The target is a DUF3060 domain-containing protein from Mycolicibacterium.

Target sequence: MAAAGVIALPLALTVGMPGAAAKNGDTHVTGQGIEQTLDCNNSTLFVNGTDIHVNALGTCWAVTVQGSSNVVVADNVINDITVYGYDQTVFYKNGDPLLVDRGRELQMTNQIARVPA

Starting nanobody, numbered sequentially rather than by an antibody scheme: DVQLQESGGGLVQAGGSLRLSCAASGSIDRFLVIGWWRQAPGKEREFVARILIDGVTYLADSVKGRFTISIDSAENTLALQMNRLKPEDTAVYYCFAILDGSYWGQGTQVTVSS

Computed backbone of the complex, before any changes:
């Protein structure tokens, strides 16, 4: 007589660990009047300059934009988006990064917004 | 899937005006960024103007006050109105857009004679 209660764990843990992409160094775009499409490859993207347009594919660990009138369109950002200067635009399609607009404290017109994928 | 085609280039005297158009496949209102770049002979490509998906516009300092960028949703075109043209505005003008990638037109020549 074995009344071994099979305690079925009915709970399939379908909640995965966050997909932690390891930070993979830094990617720099620096200059004036540059248009570039790149794979962020889990790096931190630094954009420094004027009139730079970056289409950042894949996953960025973070995005930092300094200068003026730069535009970044990122597929996915993990950790943060930080903007210094004025007339900067960062659009991101996915992720839940911390958004930091250091120009807003100076009443500058920066824009950080989630957009449809 | 995205095709951009410029028109309206030509020869114009300094001080004159010219209007460029860019026709897009699909709705022109869908782009995250749409705008204009130019490239003069022997020089690198230079940003001219853009419109963001929320309607915010920006023009490069070299053309502010002279150029105007707009979208005509009824005609499904992007326009660049160029006034008070100077010889240094001579270039091939490219329509440019960002959606799921970066897209470029073939370019239209603008020549400004003194």
């Amino acid at each position: 007589m074995a009344a071994a209660g099979v305690i079925a764990l009915p709970l399939a843990l379908t909640v995965g660990m966050p997909g932690a992409a390891a930070k993979n160094g830094d990617t720099h775009v620096t200059g004036q009047g540059i248009e570039q499409t790149l794979d962020c490859n889990n790096s931190t993207l630094f954009v420094n300059g004027t009139d730079i347009h970056v289409n950042a594919l894949g996953t960025c660990w973070a995005v930092t934009v300094q200068g003026s009138s730069n535009v970044v369109v990122a597929d996915n950002v993990i950790n943060d988006i930080t903007v210094y200067g004025y007339d900067q635009t960062v659009f991101y399609k996915n992720g839940d990064p911390l958004l930091v607009d250091r120009g807003r404290e100076l009443q500058m017109t920066n824009q950080i917004a989630r957009v449809p994928a | 899937d995205v095709q951009l085609q410029e028109s309206g280039g030509g020869l114009v005297q300094a001080g004159g005006s010219l209007r460029l158009s860019c026709a897009a496949s699909g709705s022109i209102d869908r782009f995250l960024v749409i705008g204009w770049w130019r490239q003069a002979p022997g020089k690198e490509r230079e940003f001219v103007a853009r419109i963001l998906i929320d309607g915010v516009t920006y023009l490069a300092d070299s053309v502010k006050g002279r150029f105007t960028i707009s979208i005509d949703s009824a005609e499904n075109t992007l326009a660049l109105q160029m006034n008070r043209l100077k010889p240094e505005d001579t270039a091939v003008y490219y329509c440019f857009a960002i959606l799921d990638g970066s897209y470029w037109g073939q370019g239209t020549q603008v020549t400004v004679s003194s």

All structures and outcomes here are computed predictions, not measurements of binding.

## Trial 1: position 98

Mutating the binder's isoleucine 98 to leucine gives far worse predicted binding than the parent, here the starting design. In CDR3, Ile98 rests against target Val73. The variant cannot be placed reliably on the target, so contacts do not explain why moving a side-chain branch costs so much.

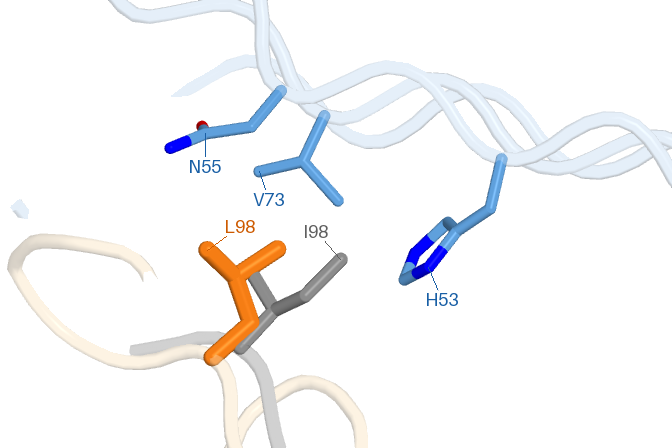
Isoleucine 98 to leucine near target His53, Asn55 and Val73, with the old side chain gray, the new one orange and target residues blue. In every panel, a dashed line is a polar contact in that particular model; a bond that most other predictions lack is treated as absent in the text.

## Trial 2: position 32

The leucine 32 to tyrosine variant probably binds far better and becomes the parent. In CDR1, Leu32 lies against target Phe91 and Val115. Tyr32 keeps Val115, trades Phe91 for Val73 and Lys93, and hydrogen bonds to the target backbone at Pro116. A broad ring with a polar tip appears to suit this partly hydrophobic patch. Binder Leu52 also gains target Val71, and binder Ile98 gains target Asn55.

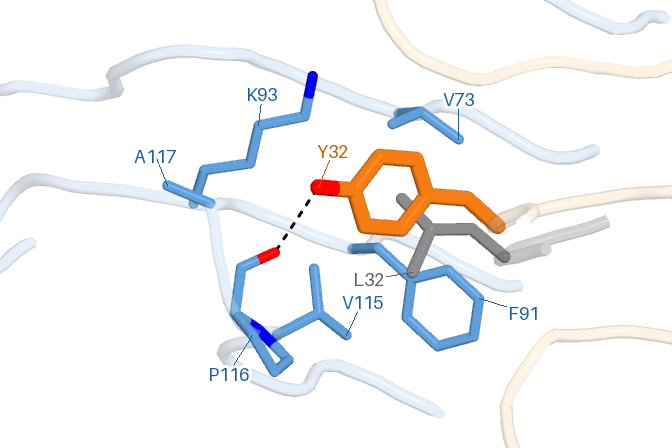
Leucine 32 to tyrosine, with target Val73, Phe91, Lys93, Val115 and Pro116.

## Trial 3: positions 52 and 54

Put simply, leucine 52 to isoleucine with aspartate 54 to histidine is predicted to make the binder stick far less tightly. In CDR2, Leu52 covers target Val71, Thr89 and Phe91, whereas Ile52 misses Val71. Asp54 hydrogen bonds to target Gln111, which His54 only grazes. Either loss could be responsible, and neither mutation is kept.

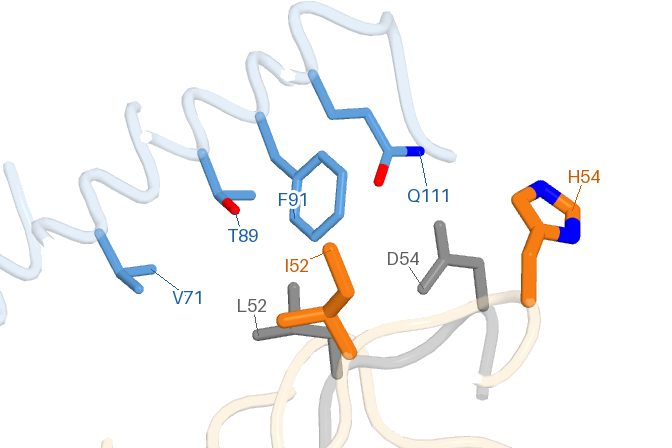
Leucine 52 to isoleucine and aspartate 54 to histidine, with target Val71, Thr89, Phe91 and Gln111.

## Trial 4: position 52

It seems from the prediction that the leucine 52 to aspartate variant binds far less strongly than the parent. The binder adopts a different pose, in which Asp52 hydrogen bonds to target Ser68 instead of covering Val71, Thr89 and Phe91. That largely nonpolar surface probably compensates poorly for stripping water from a carboxylate.

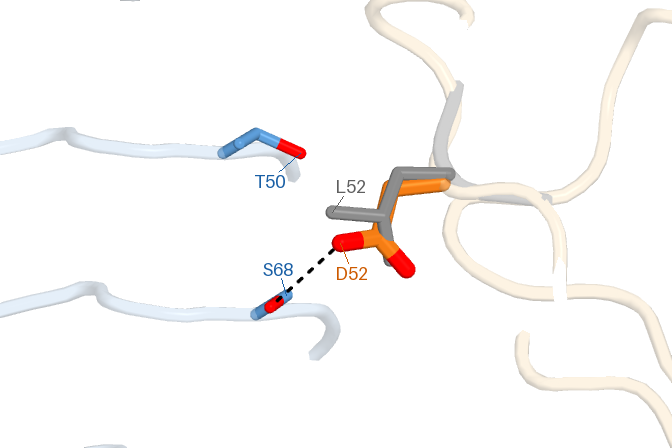
Leucine 52 to aspartate, with the old binder laid onto the new pose and target Thr50 and Ser68 drawn.

## Trial 5: positions 32 and 98

With tyrosine 32 to asparagine and isoleucine 98 to leucine, the binder's modelled hold loosens greatly. No dependable pose remains to compare with the parent, where Tyr32 meets target Val73, Lys93, Val115 and Pro116, and Ile98 meets Asn55 and Val73. Leu98 alone is damaging in trial 1, so the effect of Asn32 is unresolved.

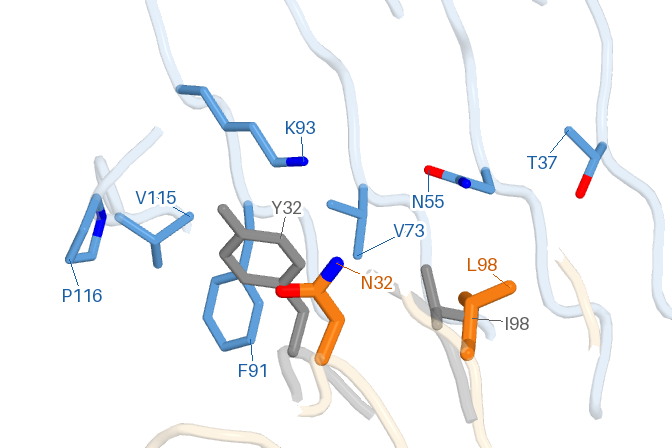
Tyrosine 32 to asparagine and isoleucine 98 to leucine, with target Asn55, Val73, Lys93, Val115 and Pro116.

## Trial 6: position 50

Against the parent, arginine 50 to lysine is computed to be far worse. In CDR2, Arg50 hydrogen bonds to target His53 and the Ser69 backbone while lying against His53 and Val71. The variant's placement is uncertain. Lysine preserves the charge, which suggests that arginine's reach or its flat, hydrogen-bonding guanidinium group matters.

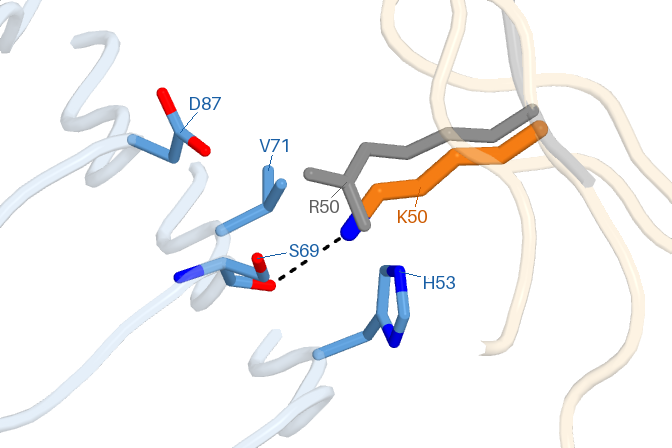
Arginine 50 to lysine, with target His53, Ser69, Val71 and Asp87.

## Trial 7: position 53

The isoleucine 53 to methionine variant probably binds about as well as the parent, which is retained. In CDR2, Ile53 touches target Phe91, while Met53 touches Val115 instead. One hydrophobic contact appears to substitute for the other.

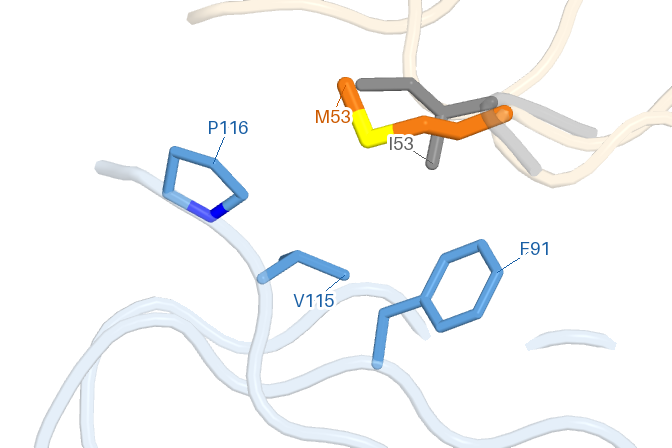
Isoleucine 53 to methionine, with target Phe91, Val115 and Pro116.

## Trial 8: position 58

In short, tyrosine 58 to arginine is expected to make the binder stick far more tightly, and the variant becomes the parent. In CDR2, Tyr58 hydrogen bonds to target Asp51 and Ser69. Arg58 stays against Ser69 and forms a salt bridge with Asp51, so charge pairing with this acidic loop plausibly contributes.

Other contacts shift too. Binder Phe47 gains contact with target Gly33, including a hydrogen bond between backbones, and binder Ser102 settles against target Thr37 while losing its bond to Glu35. Binder Arg50 releases target Ser69 and Val71.

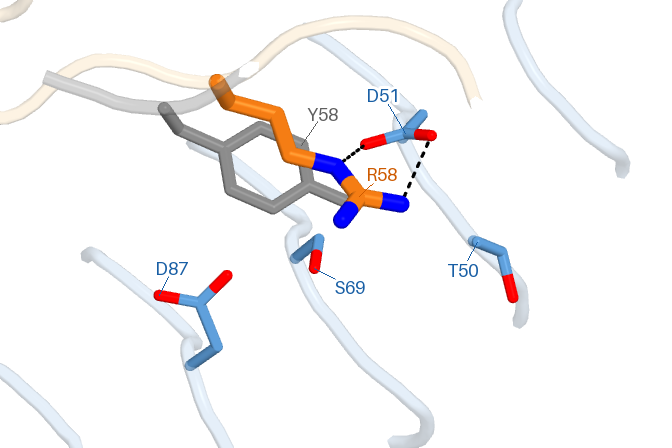
Tyrosine 58 to arginine, with target Thr50, Asp51, Ser69 and Asp87.

## Trial 9: positions 32 and 50

The variant combining tyrosine 32 to phenylalanine with arginine 50 to histidine seems, by prediction, to bind far less strongly than the parent. Phe32 retains target Val73, Lys93 and Val115 but lacks the hydroxyl that bonds to Pro116. His50 preserves arginine's hydrogen bond and packing with target His53. Binder Phe47 loses its backbone bond to target Gly33, and binder Ser102 its packing against target Thr37. The missing hydroxyl may matter, but the mutations cannot be separated.

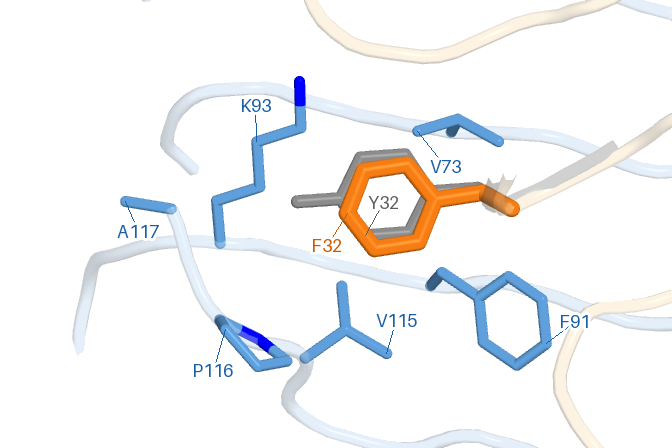
Tyrosine 32 to phenylalanine, with target Val73, Lys93, Val115 and Pro116.

## Trial 10: position 52

With leucine 52 to glutamine, the predicted hold on the target loosens. Gln52 keeps target Thr89 and Phe91 and adds a hydrogen bond to Thr89, but loses Val71. The shifts around binder Phe47, Arg50 and Ser102 from trial 8 also reverse. Every replacement tried at position 52 gives up Val71, suggesting that both leucine's shape and its nonpolar character count.

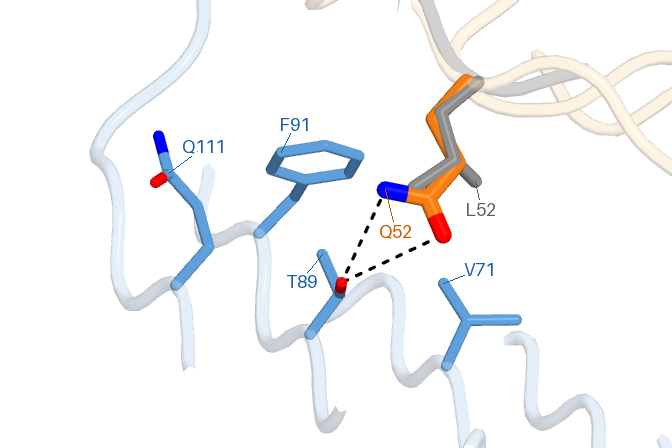
Leucine 52 to glutamine, with target Val71, Thr89, Phe91 and Gln111.

## Trial 11: positions 96 and 98

Relative to the parent, phenylalanine 96 to leucine with isoleucine 98 to methionine gives better predicted binding, and both CDR3 mutations are carried forward. Phe96 rests against target Glu35, which Leu96 hardly reaches. Where Ile98 meets target Asn55 and Val73, Met98 extends across Glu35, His53, Val54 and Asn55. The smaller residue may make room for the flexible methionine, although neither mutation is tested alone.

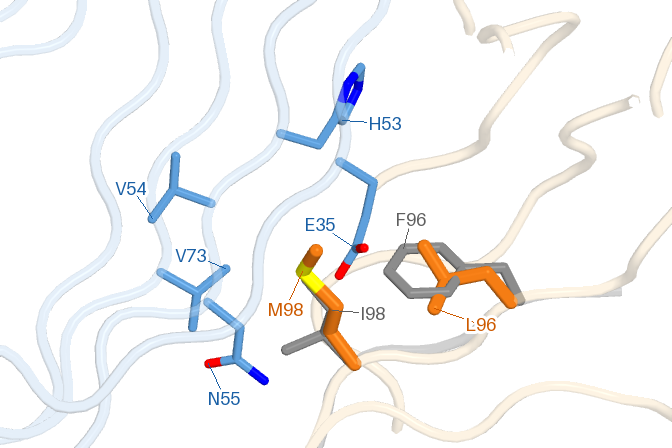
Phenylalanine 96 to leucine and isoleucine 98 to methionine, with target Glu35, His53, Val54, Asn55 and Val73.

## Trial 12: position 101

The glycine 101 to glutamine variant probably binds about equally well, and the parent is unchanged. Both residues hydrogen bond to target Asn55 through the CDR3 backbone, which may explain why adding a side chain makes little difference.

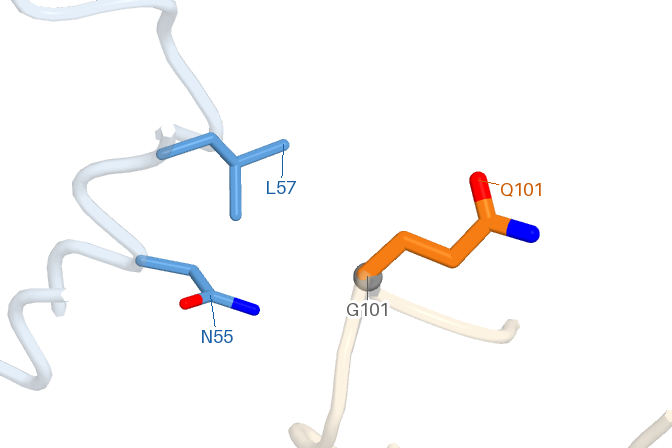
Glycine 101 to glutamine, with target Asn55 and Leu57.

## Trial 13: position 50

Put simply, arginine 50 to threonine makes the modelled binder stick less tightly. Thr50 still touches and hydrogen bonds to target His53, and binder Trp37 gains a bond to the target's Gly33 backbone. However, binder Arg58 exchanges its salt bridge with target Asp51 for a bond to the Asp87 backbone. Arg50 may therefore help position the surrounding interface.

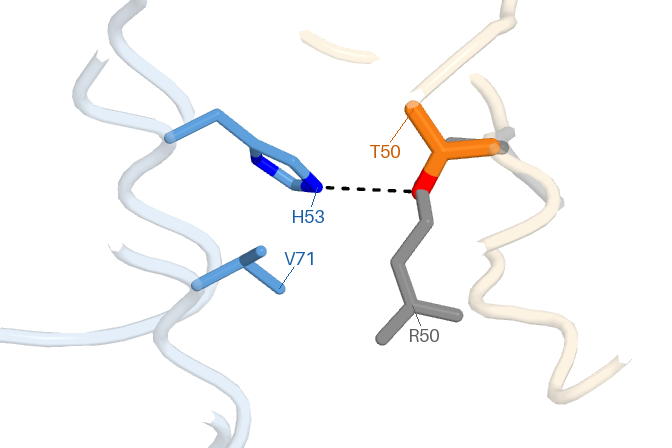
Arginine 50 to threonine, with target His53 and Val71.

## Trial 14: position 33

The valine 33 to glycine variant appears in the prediction to bind far less strongly than the parent. In CDR1, Val33 only brushes target His53, Val71 and Val73, and Gly33 makes no persistent contact. Binder Leu52 loses target Phe91, while binder Met98 moves from target Glu35 and Val54 to Val73. New contacts from binder Leu96 and Ser102 to target Glu35 evidently do not compensate. Valine may brace its neighbors or stiffen the loop.

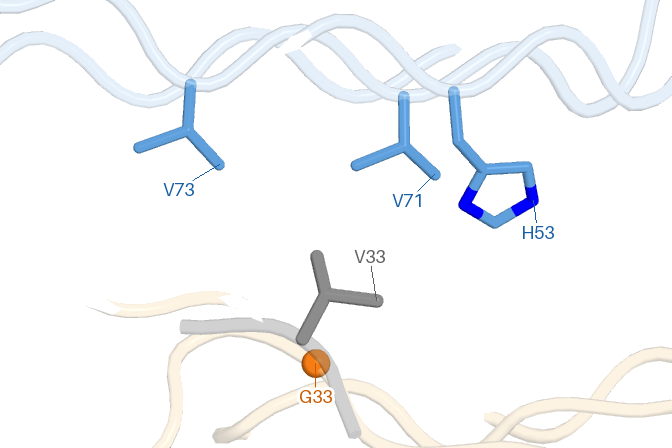
Valine 33 to glycine, with target His53, Val71 and Val73.

## Trial 15: positions 50 and 99

With arginine 50 to isoleucine and leucine 99 to isoleucine, the computed hold loosens greatly. In the parent, Arg50 hydrogen bonds to target His53, and the CDR3 backbone at Leu99 bonds to target Lys93. The Ile50 side chain cannot hydrogen bond, but without a trustworthy pose or separate variants the cause remains open.

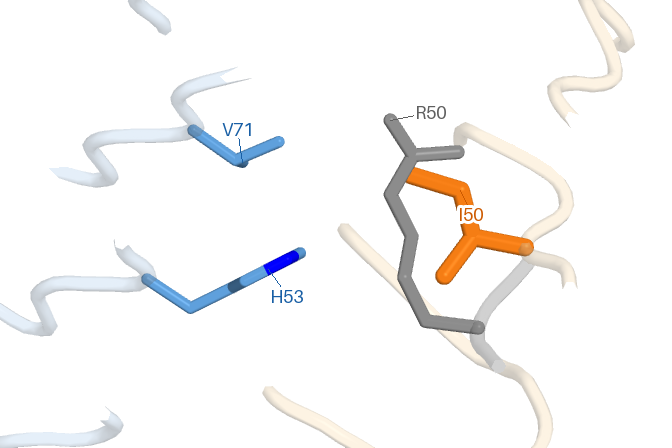
Arginine 50 to isoleucine, with target His53 and Val71.

## Trial 16: positions 32 and 33

Compared with the parent, tyrosine 32 to asparagine with valine 33 to isoleucine is predicted to be far worse. Asn32 keeps target Val73 and hydrogen bonds to Asn55 and Lys93, but loses Val115 and Pro116. Ile33 sits more firmly than valine against target His53 and Val73. Despite some gains elsewhere, binder Phe47 loses target Gly33 and binder Met98 loses target His53. Either the missing ring or the added bulk could be responsible.

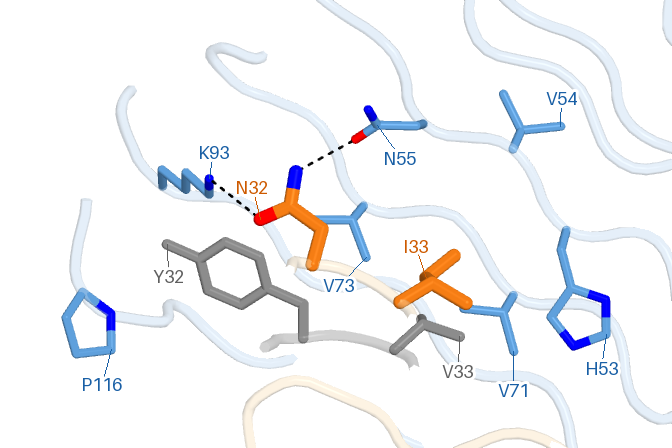
Tyrosine 32 to asparagine and valine 33 to isoleucine, with target His53, Asn55, Val73, Lys93 and Pro116.

## The resulting design

The best design, from trial 11, carries leucine 32 to tyrosine, tyrosine 58 to arginine, phenylalanine 96 to leucine and isoleucine 98 to methionine. Its interface is modelled with confidence, and its predicted binding is far better than the starting design's.

Final sequence: DVQLQESGGGLVQAGGSLRLSCAASGSIDRFYVIGWWRQAPGKEREFVARILIDGVTRLADSVKGRFTISIDSAENTLALQMNRLKPEDTAVYYCLAMLDGSYWGQGTQVTVSS

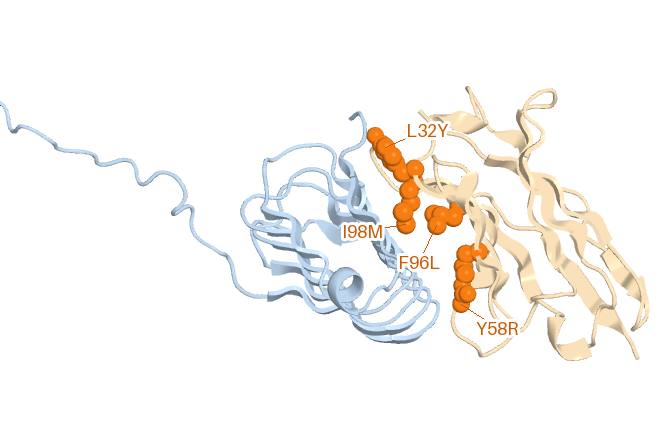
The whole final complex, with the target pale blue, the binder pale orange and side chains that differ from the start as orange spheres.

## What the predictions favor

The predictions favor nonpolar coverage of the target's strands, with polar groups reaching its loops. Binder position 32 suits tyrosine, spanning target Val73, Lys93 and Val115 and bonding to the Pro116 backbone. Position 52 suits leucine over target Val71, Thr89 and Phe91. Arginine is preferred at 58, opposite target Asp51, and at 50, against target His53. Met98, paired with Leu96, covers target Glu35 and His53 through Asn55.

The binder's framework residues Trp37, Phe47 and Trp104 supply aromatic packing around target Gly33, Glu35 and His53. Binder Asp54 hydrogen bonds to target Gln111, and CDR3 residues 99, 101 and 102 bond to target Lys93, Asn55 and Thr37. Methionine at binder position 53 and glutamine at 101 are tolerated.

In the binder, the predictions argue against polar or charged residues at 52, glycine at 33, and replacing Tyr32 or Arg50. Even conservative changes, such as lysine at 50 or leucine at 98, carry large predicted penalties.